# Designing a minibinder for a Polaromonas HPF/RaiA protein

The target is an HPF/RaiA family ribosome-associated protein from Polaromonas.

Target sequence: MQVIFESRDTEGRQFQALAEQRVRFVLRRLSWLVPQANIRLSDVNGPRGGIDKRCQVEFTTQGSGRIISTATAANWRAALEGALARAARRIVRSVQRSQVRERMQPRQALFATDL

Starting binder: MPPPPLSPEDLAFQIAFYIDILAELMRRRRRGSNSRRERELERAIAEDARELVRRFVDYARRA

Predicted structure:
Amino acid sequence: MQVIFESRDTEGRQFQALAEQRVRFVLRRLSWLVPQANIRLSDVNGPRGGIDKRCQVEFTTQGSGRIISTATAANWRAALEGALARAARRIVRSVQRSQVRERMQPRQALFATDL
Amino acid sequence: MPPPPLSPEDLAFQIAFYIDILAELMRRRRRGSNSRRERELERAIAEDARELVRRFVDYARRA
């Protein structure tokens, strides 16, 4: 899975390594379905504290579909995890698109290699 | 830069994430509209979820 990271906020940029690692871990069983994730962080309230950290995650699926999930929280990790949790059902729904492509084009390498 | 170890909170999050996915996959299976890929995914995630629960319980026993 390729992970692309962007942050408008300087503090958010320090979260990059943890964010990328977290996304790869959470989605490790779904990486074949979600080859790419784009993480975007922003601080919607500026220097004022509170529930002001926004995380958007865009998942590119094998069926050329896109899943965009956004959450806001008091800290970057919670915002990221909120966005991931909201994406869970949508990721499963995208399996139908992968199914259609798989039936039209027999899957050769993955099943043969894993045996 | 080494990855941080999984905390009990990380395990709980991952378990909840997997339960949401399993619930949707089960609903599709019960409607008779699931595919072989969906059944394989359901089995793989269920297996991972059981292991994560086992790890969470083991953590609690050490306390």

Every structure and every change in binding described here is a computed prediction, not a measurement.

## Candidate 1: Ile21His

Ile21, on the binder's first helix, rests against the target's Leu30, Ala88 and Val92. Ile21His yields a binder predicted to grip far less firmly than the starting design, which remains the template, the best design so far. No reliable bound arrangement emerges. A polar ring probably suits this greasy patch poorly.

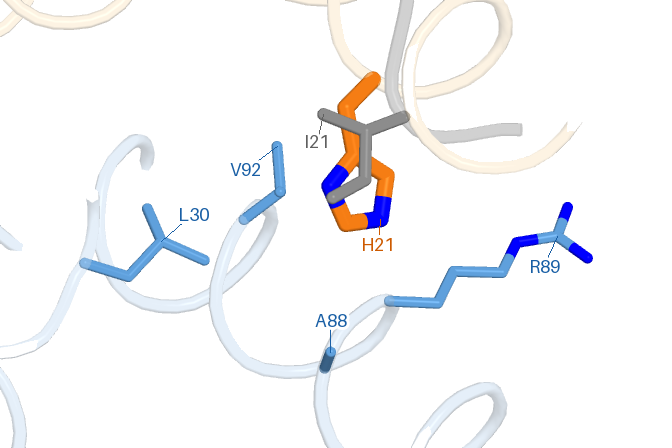
Ile21His near the target's Leu30, Ala88 and Val92, with the old side chain gray, the new one orange and target residues blue. Each close-up shows one of several predicted models, with close polar atoms joined by dashes; the text counts only contacts that most of the models share.

## Candidate 2: Glu24Ala

Further along that helix, Glu24 touches the target's Val92 and forms a salt bridge with its Arg93. The predicted consequence of Glu24Ala is a gain in binding, and the variant becomes the template. The binder shifts: Ala24 meets target Gln96, Phe13 trades target Glu81 for Leu84, and Phe17 reaches target Ile91 and Val92. This new hydrophobic fit may outweigh the lost salt bridge.

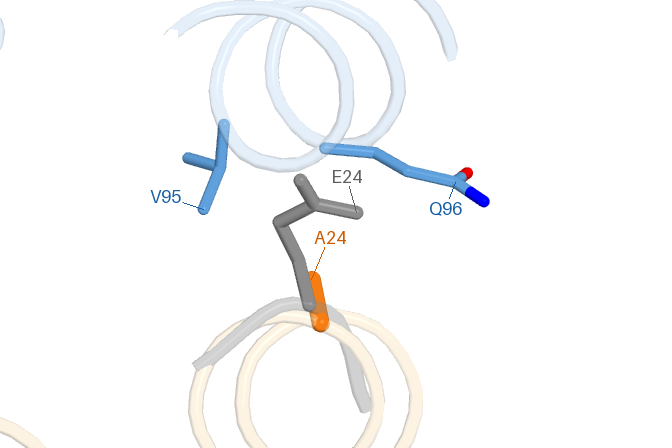
Glu24Ala beside the target's Val95 and Gln96, with the old binder laid onto the new pose.

## Candidate 3: Ser33Arg

Ser33, in the loop between the binder's helices, only grazes the target's Gln99. With Ser33Arg, the interaction is expected to be essentially unaffected, so the template stays. The arginine finds no lasting partner, which probably explains why its charge adds little.

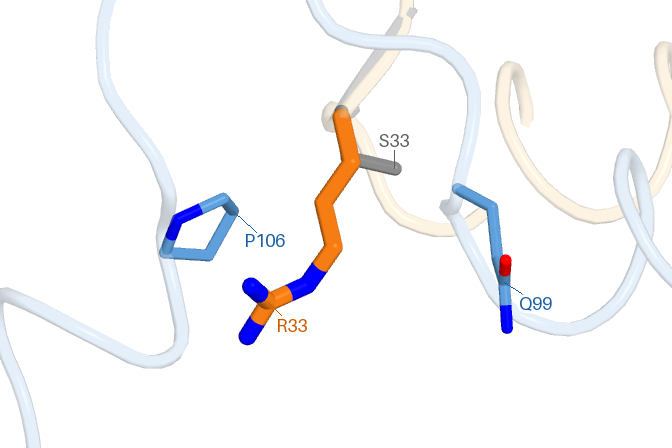
Ser33Arg with the target's Gln99 and Pro106.

## Candidate 4: Leu6Met, Phe17Glu, Ala24Ile, Arg37Thr

Binder Phe17 nestles among the target's Val26, Leu27, Leu30, Ala88, Ile91 and Val92. Leu6, Ala24 and Arg37 touch target Phe25, Gln96 and Trp32, respectively. Versus the template, this variant is predicted to be much the weaker binder.

Met6 and Thr37 keep their partners, but the binder moves. Ile24 meets target Arg89, Val92 and Arg93, while Glu17 pairs with target Arg22, close to the like-charged Glu81. Replacing a buried ring with an acid is the likeliest cause, though it is not tested alone.

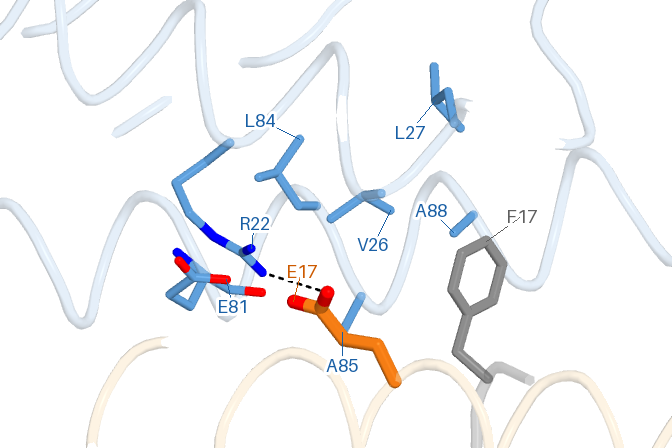
Phe17Glu with the target's Arg22, Val26, Glu81 and Ala85.

## Candidate 5: Gln14Ile, Arg28Gln, Glu38Gln, Ala44Pro

Binder Gln14 lies against the target's Phe25 and Val26 and hydrogen-bonds to the Val26 backbone. Binder Arg28 touches target Gln99, Ala44 touches target Arg29, and Glu38 has no regular partner. These mutations yield a binder with a far weaker predicted grip than the template's.

In a shifted pose, Ile14 keeps its neighbors without the hydrogen bond, Gln28 makes only faint contact, and Gln38 reaches target Val95. Pro44 stays on target Arg29 but may distort the second helix. Both that and the missing bond could contribute.

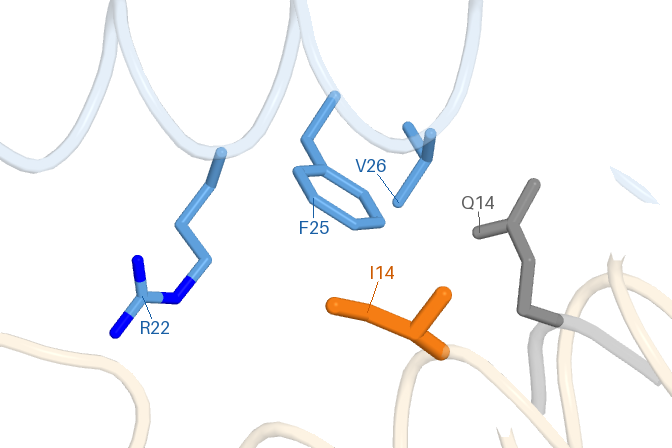
Gln14Ile with the target's Arg22, Phe25 and Val26.

## Candidate 6: Leu6Arg, Phe13Leu, Arg36Lys, Asp48Asn

Leu6 leans on the target's Phe25, and Phe13 covers its Val26, Leu84 and Ala85. Arg36 skims target Asp114, while Asp48 forms salt bridges with target Arg28 and Arg29. The computed effect on complex formation is a large loss. The binder cannot be placed with confidence, so any cause is a guess, but the mutations alter both hydrophobic contacts and charge pairing.

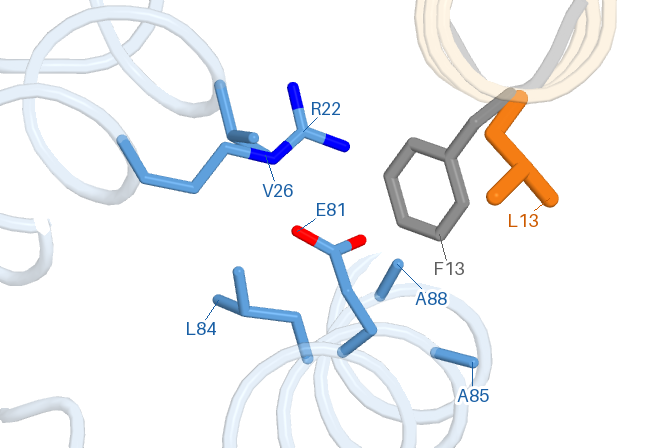
Phe13Leu, laid onto the template's pose, near the target's Val26, Leu84 and Ala85.

## Candidate 7: Ser7Asn, Phe13Trp, Arg37Tyr, Asp48Tyr

Ser7 has no stable contact, Phe13 occupies the patch around target Leu84, Arg37 lies on target Trp32, and Asp48 pairs with target Arg28 and Arg29. In this variant, binding is predicted to be strongly disfavored. Again there is no trustworthy pose. Tryptophan may be too bulky, and tyrosine cannot replace the charge of Asp48, but their effects cannot be separated.

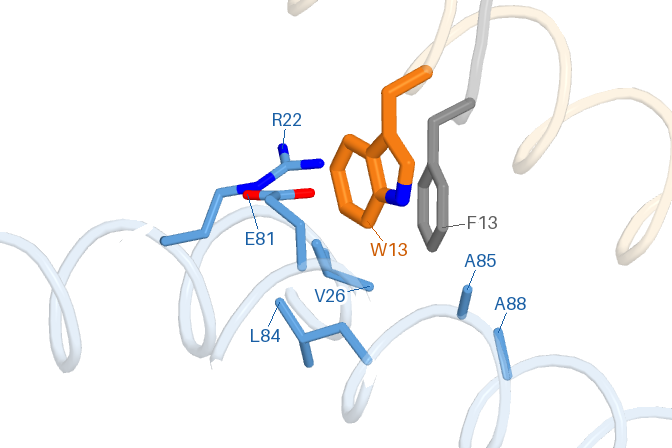
Phe13Trp, laid onto the template's pose, near the target's Val26, Leu84 and Ala85.

## Candidate 8: Ala24Asp

The template's Ala24 touches the target's Gln96. Versus the template, Ala24Asp is predicted to be the weaker binder. Asp24 sits against target Val92, and Phe13 slips from target Leu84 back to Glu81. This echoes the arrangement with Glu24, suggesting that an acid here encourages a poorer fit along the helix.

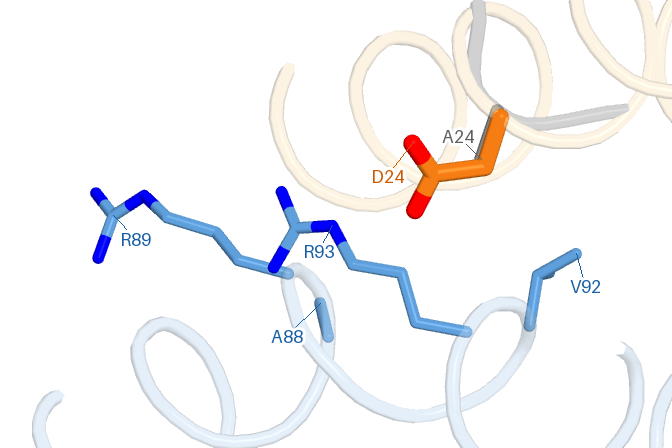
Ala24Asp near the target's Arg89, Val92 and Arg93, with the old binder laid onto the new pose.

## Candidate 9: Phe13Ile, Ser35Ala, Arg37Leu, Ile45Glu

Phe13 contacts the target's Val26, Leu84 and Ala85, while Ser35 lacks a steady partner. On the second helix, Arg37 and Ile45 touch target Trp32 and Arg29, respectively. The mutations yield a binder expected to hold on far less firmly than the template. With no dependable pose, contacts cannot explain the result, although losing the Phe13 ring or the Ile45 packing could matter.

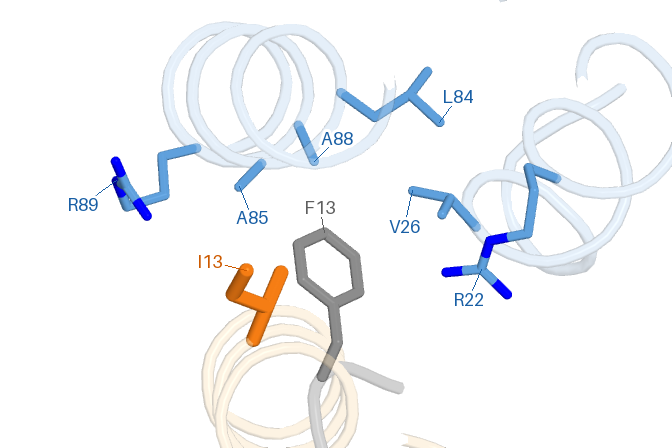
Phe13Ile with the target's Val26, Leu84, Ala85 and Ala88.

## Candidate 10: Ile21Ala

In the current template, Ile21 presses on the target's Val92. For complex formation, Ile21Ala means a predicted loss. Alanine hardly reaches that valine, and neighboring Phe17 loses touch with target Ile91. Together with the histidine result, this suggests that the position prefers a sizeable nonpolar side chain.

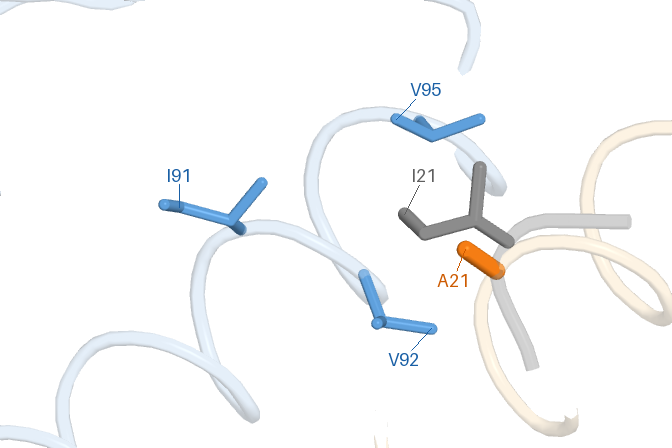
Ile21Ala with the target's Ile91, Val92 and Val95.

## Candidate 11: Gln14Val

Gln14 touches the target's Phe25 and Val26 and hydrogen-bonds to the latter's backbone. With Gln14Val, the interaction is expected to be heavily disfavored. Valine keeps only the Phe25 contact, and Phe17 loses target Leu27. Like isoleucine earlier, valine has no side-chain amide, so glutamine's reach and hydrogen bond probably help seat the helix.

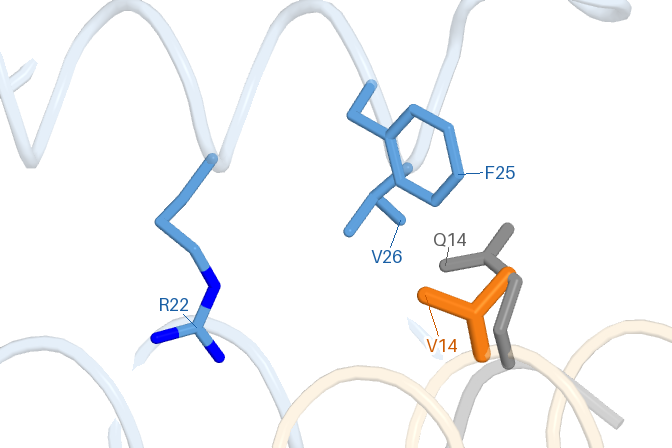
Gln14Val with the target's Arg22, Phe25 and Val26.

## Candidate 12: Asp10Met, Phe13Tyr, Phe17Thr, Arg31Lys

Asp10 forms salt bridges with the target's Arg22 and Arg77. Phe13 and Phe17 fill the hydrophobic surface between the target's helices, and Arg31 makes no lasting contact. This variant is predicted to be a far weaker binder than the template.

The pose changes and Met10 forfeits the salt bridges. Tyr13 touches only target Glu81, and Thr17 only target Ala88. The combined loss of packing and charge pairing is the probable reason.

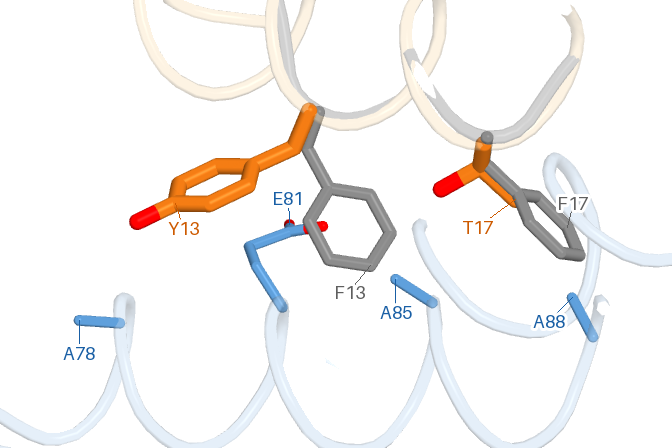
Phe17Thr and Phe13Tyr near the target's Glu81, Ala85 and Ala88, with the old binder laid onto the new pose.

## Candidate 13: Ser7Gln

Ser7, just before the binder's first helix, has no consistent partner. Ser7Gln yields a binder predicted to grip about as firmly as the template, and is not kept. Glutamine merely brushes target Arg77, apparently too lightly to matter.

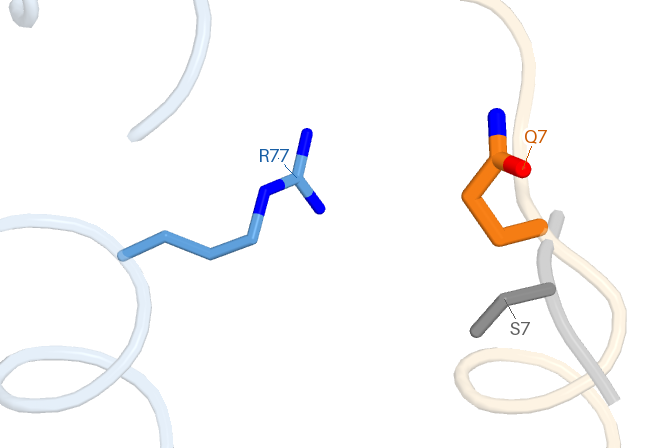
Ser7Gln with the target's Arg77.

## Candidate 14: Pro3Phe

Pro3, in the binder's opening loop, makes glancing contact with the target's Gln21. The computed consequence of Pro3Phe is a gain in binding, so it joins Glu24Ala in the template. Phe3 settles against target Phe25 and Arg28, Pro4 moves onto that same Phe25, and Phe13 adds target Ala88. The ring probably helps by extending the packed surface at the interface's edge.

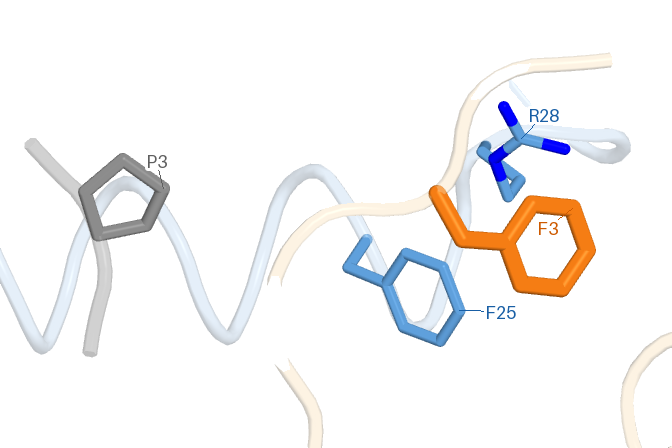
Pro3Phe beside the target's Phe25 and Arg28, with the old binder laid onto the new pose.

## Candidate 15: Asp20Met, Arg28Lys, Asn34Met, Ala44Gln

Asp20 lies against target Val92, and binder Arg28 now hydrogen-bonds to target Ser98. Ala44 touches target Arg29, while Asn34 has no fixed partner. With these mutations, binding is predicted to be favored, and all four enter the template.

Met20 and Gln44 keep their predecessors' partners, and Met34 remains free. Lys28 bonds to target Ser98 and also to the backbone of Val95 and Ser98. A nonpolar neighbor for target Val92 and the added hydrogen bonds are both plausible benefits, but neither is isolated.

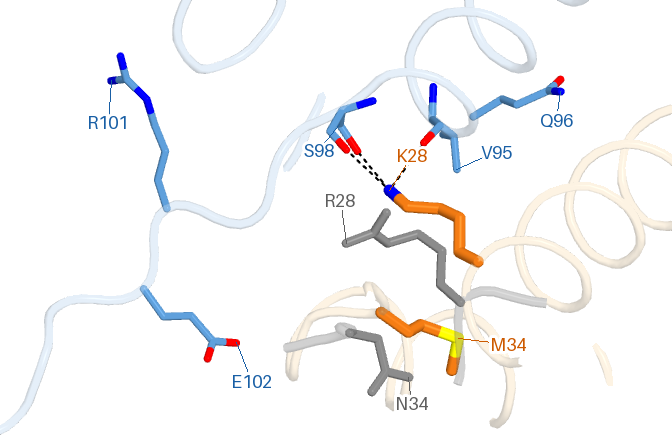
Arg28Lys and Asn34Met with the target's Val95, Gln96 and Ser98.

## Candidate 16: Asp10Glu, Arg37Lys, Arg55Gln, Arg62Ala

Asp10 pairs with the target's Arg22 and Arg77, and Arg37 rests on its Trp32. Binder Arg55 and Arg62 make no steady contact. The variant is predicted to be about as good a binder as the template, which stays.

Lys37 still meets target Trp32, and Gln55 and Ala62 remain unengaged. Glu10 loses the salt bridges, but binder Glu47 gains one with target Arg29, perhaps compensating.

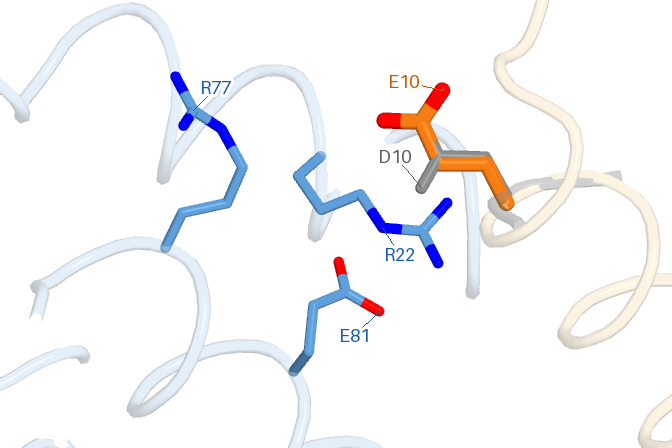
Asp10Glu with the target's Arg22, Arg77 and Glu81.

## Candidate 17: Phe17Ala

Phe17 spans the target's Val26, Leu27 and Leu30 on one side and Ala88, Ile91 and Val92 on the other. Phe17Ala yields a binder predicted to grip far less firmly than the template. Alanine holds none of those contacts. As the only mutation, it gives good reason to regard the ring as a central anchor.

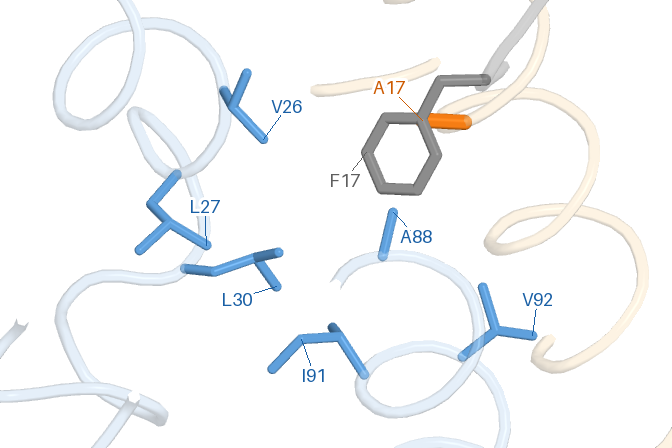
Phe17Ala among the target's Val26, Leu27, Leu30, Ala88, Ile91 and Val92.

## Candidate 18: Asp10Glu

Asp10 bridges to the target's Arg22 and Arg77, close to its acidic Glu81. Alone, Asp10Glu makes no appreciable difference to predicted binding and is not adopted. Glu10 still touches target Arg22 but keeps a salt bridge only with Arg77. Either acid appears to serve here.

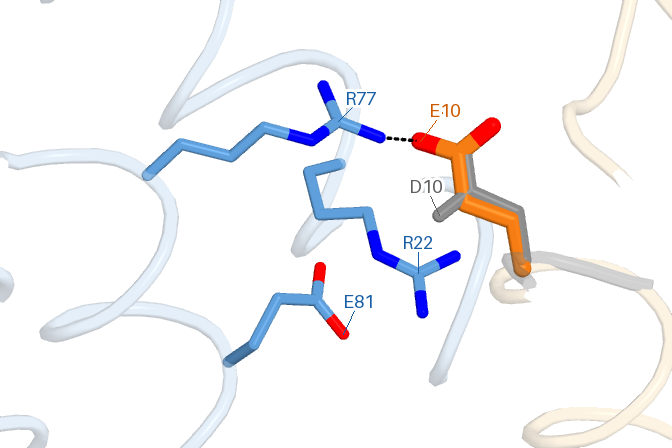
Asp10Glu beside the target's Arg22, Arg77 and Glu81.

## The final design and what the target wants

The best design is candidate 15, carrying Pro3Phe, Asp20Met, Glu24Ala, Arg28Lys, Asn34Met and Ala44Gln. It is predicted to bind far better than the starting design, with a confidently modeled interface.

Final binder: MPFPPLSPEDLAFQIAFYIMILAALMRKRRRGSMSRRERELERQIAEDARELVRRFVDYARRA

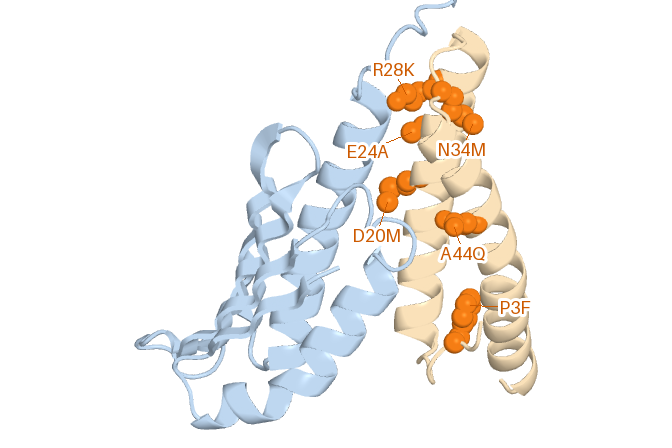
The final complex, with the target pale blue, the binder pale orange and side chains that differ from the start as orange spheres.

The predictions favor a hydrophobic helix face laid between the target's helices. Binder Phe17 is the anchor, supported by a sizeable nonpolar residue at 21 and by Gln14 bonding to the backbone of target Val26. Phe13 probably matters too, although it is only ever replaced alongside other residues. Alanine does well at binder position 24, as does an aromatic ring at 3, which joins Pro4 and Leu6 around target Phe25.

Around that core, the models place an acid at binder position 10 near target Arg22 and Arg77, and another at 48 facing target Arg28 and Arg29. Binder Leu41 and Ile45 cover the loop around target Arg29, Met20 meets target Val92, and Lys28 bonds to target Val95 and Ser98. Of these, only position 10 is tested alone.

The predictions argue against shrinking binder positions 17 and 21 or making them polar, replacing Gln14 with a branched hydrophobic residue, and putting an acid at 24, even where it can form a salt bridge.